A phenylalanine on a helix of the target, a bacterial DUF1937 domain-containing protein, lay amid a mixed surface of hydrophobic, amide and acidic side chains. The starting design, a 76-residue minibinder, laid its β-strands across this largely helical site. Nothing was measured: every structure and binding outcome described here was computed.

Target sequence: MKIYLACPYSHKDYSVCEYRVDIADKIAGILMKAGHVVFSPLSHSHPISKVLKGVSHLDHNFWLAQDLPILVEWADKMIIVCAPGWTESFGIHIEKVNADEFGIPVEHLYWNKIEEMLKENG

Starting design: MKYKKIVIKKNGDLYILLVLIDEKFDRIYVQYIRKKNGKKELLDSFISNLEDYANYSVEEIIKLAKEDFLKFLDSQ

In silico complex, binder last:
């Protein structure tokens, strides 16, 4: 399947942002090994944000402009990585609005399952 | 949360404005969609801070978004 892997990112503490990227990277890798084609916005955008001048890593307008076309034009489904704080993510909120508007199925990967997956593959 | 969808027909295509006013996140989200031959295309989207519109009613915010949408459509 072509999977868009949504994960919370933005936090006042940069180490939390990096922790969230690490979770996204690991889950994306597990899904790739299972035979899926995966786009992880955090895995794509985070290394670019570290070298890109003049754009904040928290600039939702800039980063979502890259991500949303991939969600609505390419993905077969969206999987939400329900890491702690995911319900407070505006990025995920906008991704869910777009998935609904464009008819992209949404699956929630809840934290207990994430922990199992990480333990079994880590 | 306030949600408004406005549809305009232009040159045989349908154009959709979505305005979402989200008080929980203190944000406004706007998107422009073209529907052509049964297929939707996301033309553009914007996030704004709701606090920048503190002196505006919900109705005024939607009116401003519609005016911007009409200008965008005229440039197509």
């Amino acid at each position: 399947m072509k999977i868009y892997l949504a994960c919370p990112y933005s936090h006042k503490d940069y180490s939390v942002c990096e922790y969230r990227v690490d979770i996204a990277d690991k889950i994306a890798g597990i899904l790739m090994k299972a035979g899926h084609v995966v786009f992880s916005p955090l895995s794509h955008s985070h290394p670019i944000s570290k070298v890109l001048k003049g754009v904040s890593h928290l600039d939702h307008n800039f980063w979502l402009a890259q991500d949303l076309p991939i969600l609505v034009e390419w993905a077969d489904k969206m999987i939400i990585v329900c890491a702690p704080g995911w319900t407070e993510s505006f990025g995920i909120h906008i991704e869910k609005v777009n998935a609904d508007e464009f008819g992209i199925p949404v699956e929630h990967l809840y934290w207990n399952k994430i922990e199992e997956m990480l333990k079994e593959n880590g | 949360m306030k949600y408004k969808k406005i549809v305009i027909k232009k040159n045989g295509d349908l154009y959709i404005l979505l305005v979402l006013i989200d008080e929980k996140f203190d944000r406004i989200y706007v998107q422009y969609i073209r529907k052509k031959n049964g297929k939707k295309e996301l033309l553009d989207s914007f996030i704004s801070n709701l606090e920048d519109y503190a002196n505006y009613s919900v109705e005024e915010i939607i009116k401003l978004a519609k005016e911007d949408f009409l200008k965008f459509l005229d440039s197509q």

Each step modified the incumbent, the best design up to that point. Of the residues named below, those numbered up to 47 belong to the binder and those from 60 upward to the target.

## Step 1: positions 18 and 46

With Leu18Asn and Phe46Gln, predicted binding improved, and both were carried forward. Leu18 had only grazed target Val97, whereas Asn18 hydrogen-bonded to Glu101. Residue 46 remained marginal to Asn61. Pairing an amide donor with the carboxylate probably helped, although the replacements were not tested separately.

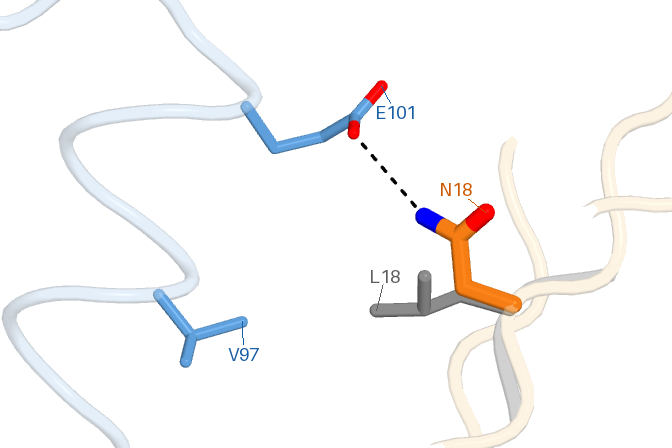
Leu18Asn beside target Val97 and Glu101, with the old side chain gray, the new one orange and target residues blue. These views use one predicted model apiece and draw its polar contacts as dashes; the description keeps to bonds found in a majority of the models.

## Step 2: positions 1 and 18

The binder bearing Met1Ile and Asn18Phe was predicted to bind less well than the incumbent and was discarded. Phe18 rested against target Val97 but could not hydrogen-bond to Glu101, and residue 1 stayed peripheral. Bonds from Lys24 to the Thr87 backbone and from Gln31 to Asn98 also disappeared, suggesting that the added nonpolar contact did not repay the polar losses.

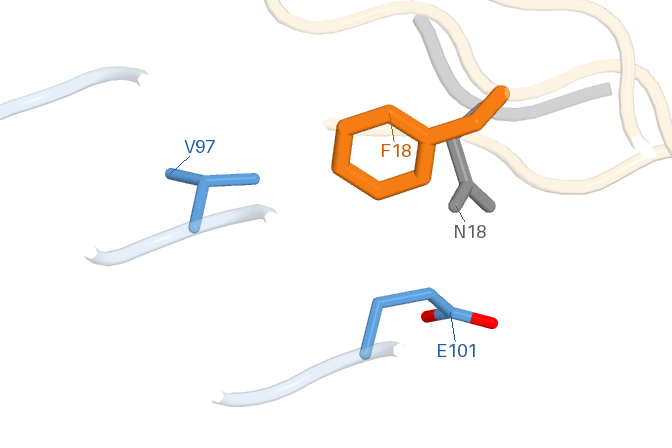
Asn18Phe beside target Val97 and Glu101.

## Step 3: positions 24, 29 and 47

On acquiring Lys24Glu, Tyr29Ile and Ile47Phe, the binder formed a far less stable modelled complex, and the incumbent stood. Glu24 lost the bond to the target's Thr87 backbone. Ile29 still met Ile94 but had no hydroxyl for Asn98. Phe47 exchanged His60 and Phe90 for Leu64 and Leu68, still touching Asn61 but losing the backbone hydrogen bond to it. Any of these losses could have contributed.

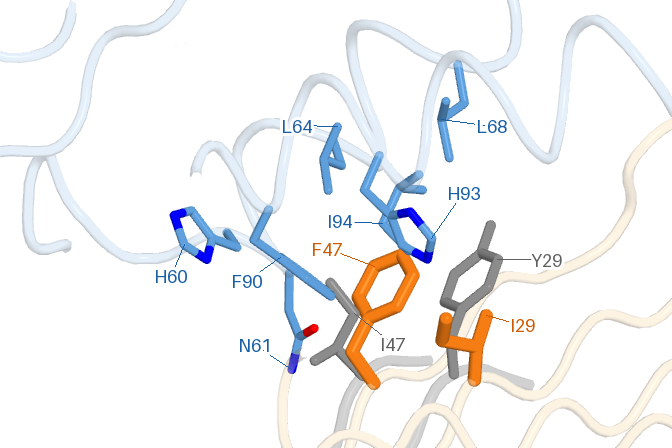
Ile47Phe and Tyr29Ile among target residues including His60, Asn61, Leu64, Leu68, Phe90 and Ile94.

## Step 4: positions 1 and 46

With Met1Thr and Gln46Asn, predicted binding held steady, and neither was adopted. Thr1 gave up a faint contact with target His93, and Asn46 brushed Asn61 as glutamine had, leaving the interface little altered.

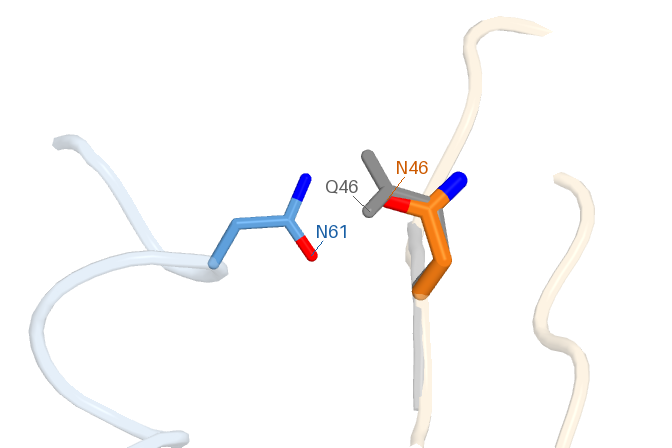
Gln46Asn beside target Asn61.

## Step 5: positions 25 and 47

The binder bearing Phe25Asp and Ile47Val was predicted to bind better and became the incumbent. Asp25 relinquished the ring's contacts with target Glu88, Ser89, Phe90 and His93. The smaller Val47 retained His60, Phe90 and the backbone hydrogen bond to Asn61.

Elsewhere, Met1 reached Phe90, Tyr3 met Val97 and Ile16 met Glu101, while Asp22 and Lys24 lost their hydrogen bonds and Leu42 left Leu68. Removing bulk may have let the sheet settle more favorably, but neither replacement could be credited alone.

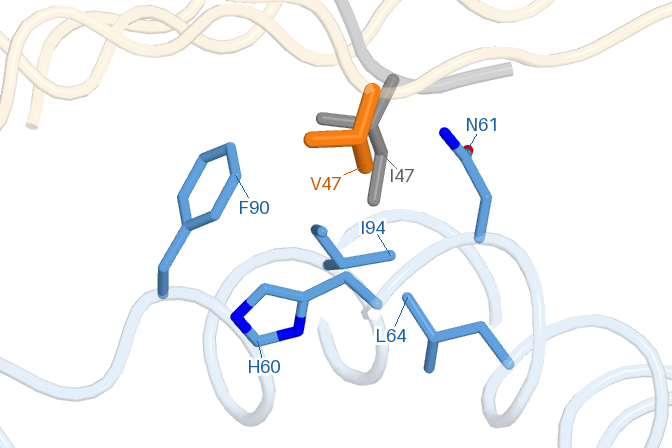
Ile47Val with target His60, Asn61, Leu64, Phe90 and Ile94.

## Step 6: positions 3, 7 and 22

After Tyr3Phe, Val7Glu and Asp22Ala, the complex was expected to be less stable, and the set was rejected. Residue 3 still lay against target Val97, residue 22 still met Phe90, and residue 7 made no lasting contact in either form. The contacts did not explain the decline.

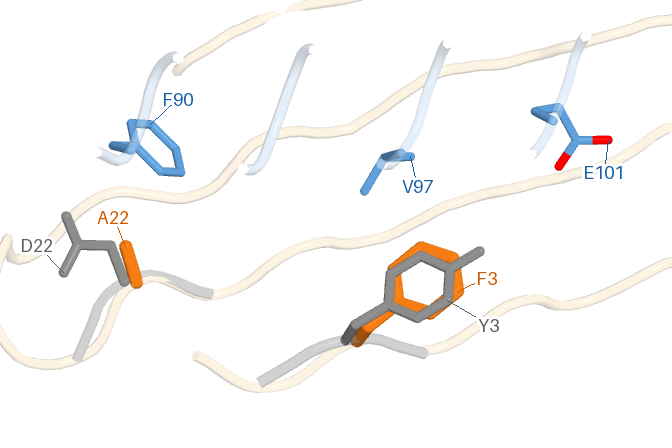
Tyr3Phe and Asp22Ala with target Phe90, Val97 and Glu101.

## Step 7: positions 20 and 29

With Leu20Asn and Tyr29Val, predicted binding deteriorated sharply, and neither was kept. Leu20 had covered target Phe90, His93 and Ile94, whereas Asn20 held none of them. Val29 touched Ile94 and Val97 but lost Phe90 and the Asn98 hydrogen bond. The binder shifted, detaching Met1 and Tyr3 and bringing Val47 onto Ile94. A polar amide and a shortened side chain probably covered this hydrophobic patch poorly.

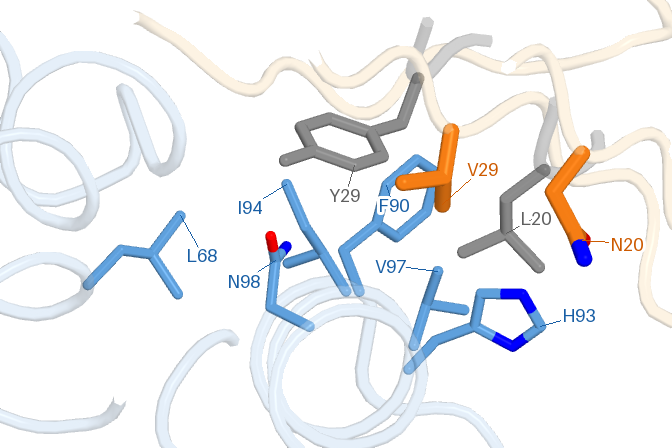
Tyr29Val and Leu20Asn with target Leu68, Phe90, His93, Ile94, Val97 and Asn98.

## Step 8: positions 16, 27 and 46

The binder bearing Ile16Lys, Arg27Lys and Gln46Leu was predicted to bind far worse and was set aside. Lys16 turned a packing contact with target Glu101 into a salt bridge, but the bridge from Lys5 vanished, perhaps through competition. Lys27 kept Phe90 without arginine's hydrogen bond to His60, and residue 46 stayed marginal. Met1 left Phe90 and Asn18 left Val97; new contacts from Asp25 and Leu42 apparently did not compensate.

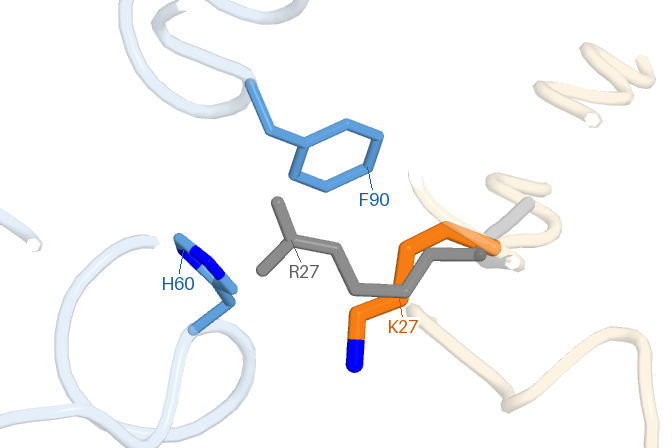
Arg27Lys beside target His60 and Phe90.

## Step 9: positions 5, 28 and 46

Once the binder acquired Lys5Arg, Ile28Val and Gln46Phe, the modelled complex was far less stable, and the incumbent remained. Arg5 preserved the salt bridge to target Glu101, while residues 28 and 46 still only skimmed Phe90 and Asn61, respectively. These contacts offered no account of so large a loss.

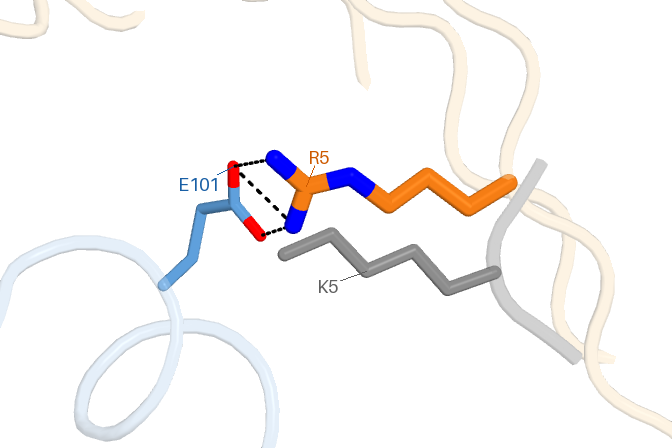
Lys5Arg beside target Glu101.

## Step 10: positions 16 and 24

With Ile16Leu and Lys24Ile, predicted binding fell steeply, and both were dropped. Leu16 largely withdrew from target Glu101, and Asn18 lost Val97. Residue 24 had no persistent contact before or after. The β-branched isoleucine may have supported this strand better, although its effect was not isolated.

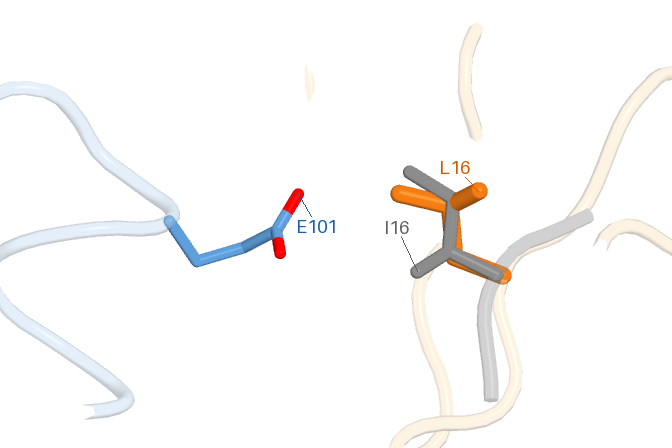
Ile16Leu beside target Glu101.

## Step 11: positions 16 and 18

The binder bearing Ile16Met and Asn18Leu was predicted to bind far worse than the incumbent, which was retained. Met16 still touched target Glu101, but Leu18 kept only Val97 and lost the hydrogen bond. Arg27, Tyr29 and Leu42 gained packing, while Met1 and Leu20 left Phe90 and Tyr3 left Val97. The result was again consistent with a preference for a donor at position 18.

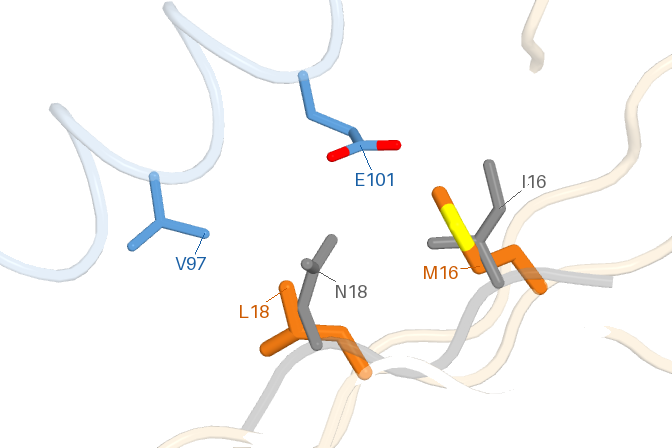
Asn18Leu and Ile16Met beside target Val97 and Glu101.

## Step 12: positions 5, 14 and 27

After Lys5Arg, Leu14Glu and Arg27Leu, the complex was expected to be more stable, and all three entered the incumbent. Arg5 maintained the salt bridge to target Glu101, and residue 14 remained off the interface. Leu27 surrendered the His60 hydrogen bond but stayed against Phe90. Leucine may have suited that aromatic ring better than a charged side chain, though the contacts did not identify the source of the gain.

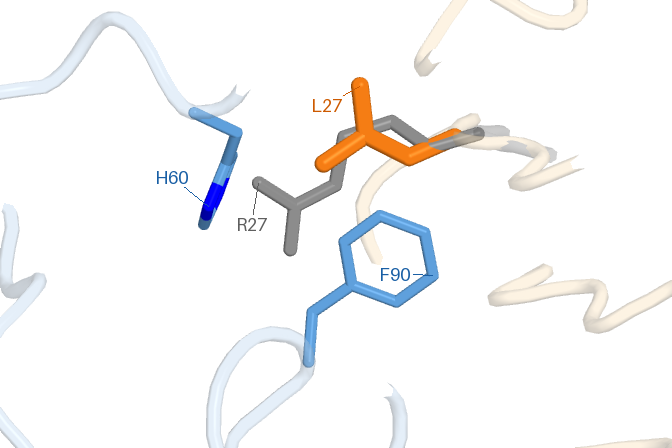
Arg27Leu beside target His60 and Phe90.

## Step 13: positions 3 and 41

With Tyr3Phe and Glu41Thr, predicted binding was about the same, and the incumbent stood. Phe3 met target Val97 as tyrosine had, suggesting that the hydroxyl was dispensable. Neither side chain at position 41 engaged the target consistently.

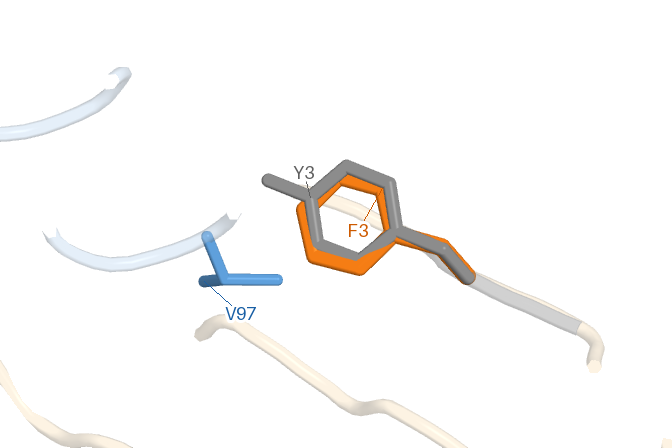
Tyr3Phe beside target Val97.

## Step 14: positions 10 and 35

The binder bearing Lys10Tyr and Lys35Val was predicted to bind about as well as the incumbent and was not adopted. Neither position made sustained target contact before or after, which probably explained why removing their charges mattered little.

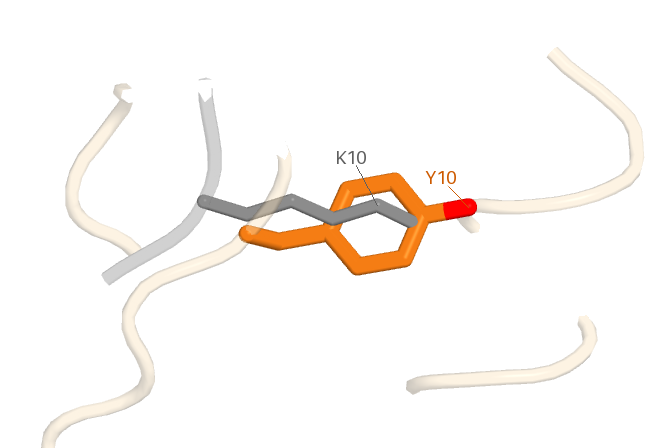
Lys10Tyr, with no target residue near enough to be drawn.

## Step 15: positions 3 and 35

Given Tyr3Phe and Lys35Val, the modelled complex was about as stable as before, and neither was kept. The ring at position 3 still met target Val97, and residue 35 stayed outside the interface. This repeated tolerance of Phe3 pointed toward Val7Glu or Asp22Ala as the liability in step 6, albeit in a different background.

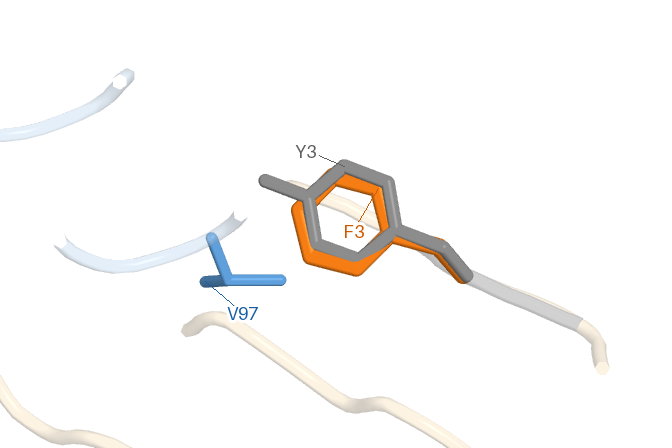
Tyr3Phe with target Val97.

## Step 16: positions 45 and 46

With Ser45Ala and Gln46Phe, predicted binding held steady, leaving the incumbent in place. Residue 45 remained disengaged, and Phe46, like glutamine, merely grazed target Asn61. Since Phe46 and Arg5 had now each been tolerated, Ile28Val became the likeliest cause of the loss in step 9, possibly through packing within the binder.

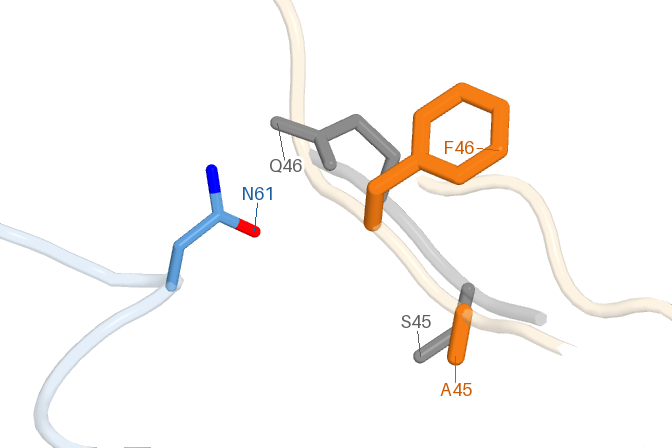
Gln46Phe and Ser45Ala beside target Asn61.

## Step 17: positions 18 and 29

The binder bearing Asn18Phe and Tyr29Phe was predicted to bind worse and was rejected. Phe18 touched target Val97 and Glu101, and Phe29 kept Phe90 and Ile94 while adding Leu68. However, their hydrogen bonds to Glu101 and Asn98 were gone, and Met1, Ile16 and Leu20 lost some packing. Aromatic contact seemed a poor substitute for these polar pairings.

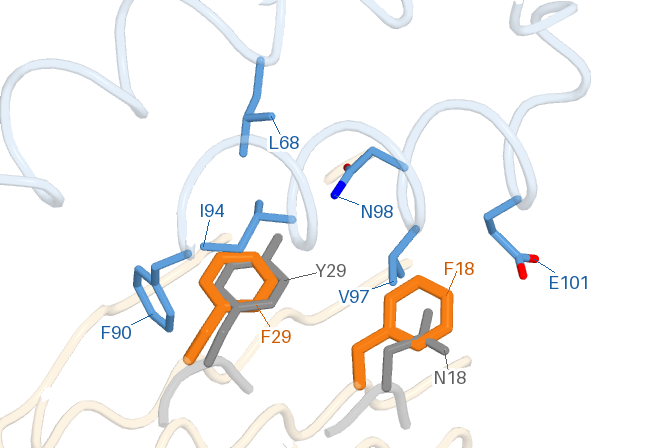
Tyr29Phe and Asn18Phe with target Leu68, Phe90, Ile94, Val97, Asn98 and Glu101.

## Step 18: positions 3 and 27

On acquiring Tyr3Met and Leu27Met, the binder formed a far less stable modelled complex, and the pair was discarded. Met3 scarcely reached target Val97, where the ring had rested, while Met27 kept Phe90 and added His60. Losing the ring and introducing flexible side chains may both have been costly.

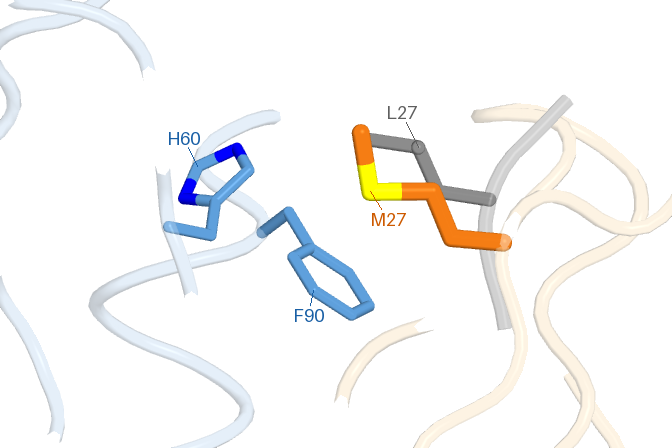
Leu27Met beside target His60 and Phe90.

## The final design

The best design came from step 12 and carried Lys5Arg, Leu14Glu, Leu18Asn, Phe25Asp, Arg27Leu, Phe46Gln and Ile47Val. It was predicted to bind far better than the starting design, with a confidently modelled interface.

Final sequence: MKYKRIVIKKNGDEYILNVLIDEKDDLIYVQYIRKKNGKKELLDSQVSNLEDYANYSVEEIIKLAKEDFLKFLDSQ

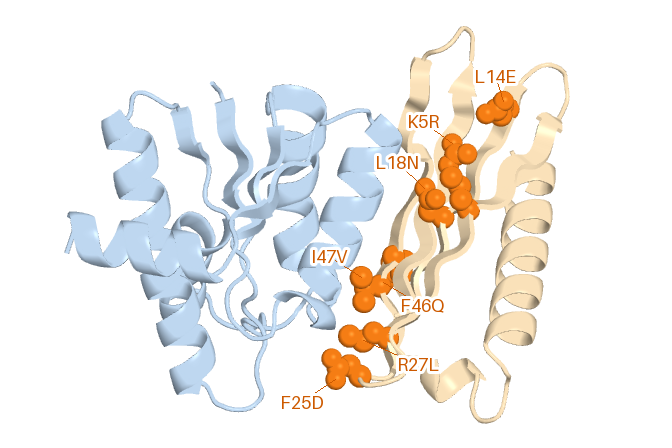
The final complex, with the target pale blue, the binder pale orange and side chains differing from the start as orange spheres.

The predictions favored hydrophobic cover over target Phe90 and its neighbors, supplied chiefly by Leu20, Leu27, Tyr29 and a compact Val47, whose backbone bonded to Asn61. Tyrosine at position 29 also joined Gln31 in hydrogen-bonding to Asn98, while either tyrosine or phenylalanine at position 3 suited Val97. Around target Glu101, the favored arrangement combined an amide donor at 18, isoleucine at 16 and positive side chains at 5 and 40, with Ile33 extending to Phe102.

Positions 10, 35, 41, 45 and 46 tolerated change. Although replacements were always tested in groups, the predictions argued against nonpolar residues at 18, a polar residue at 20, replacing Ile16 or Tyr29, removing the ring at 3, shortening Ile28, and placing a bulky aromatic side chain at 47.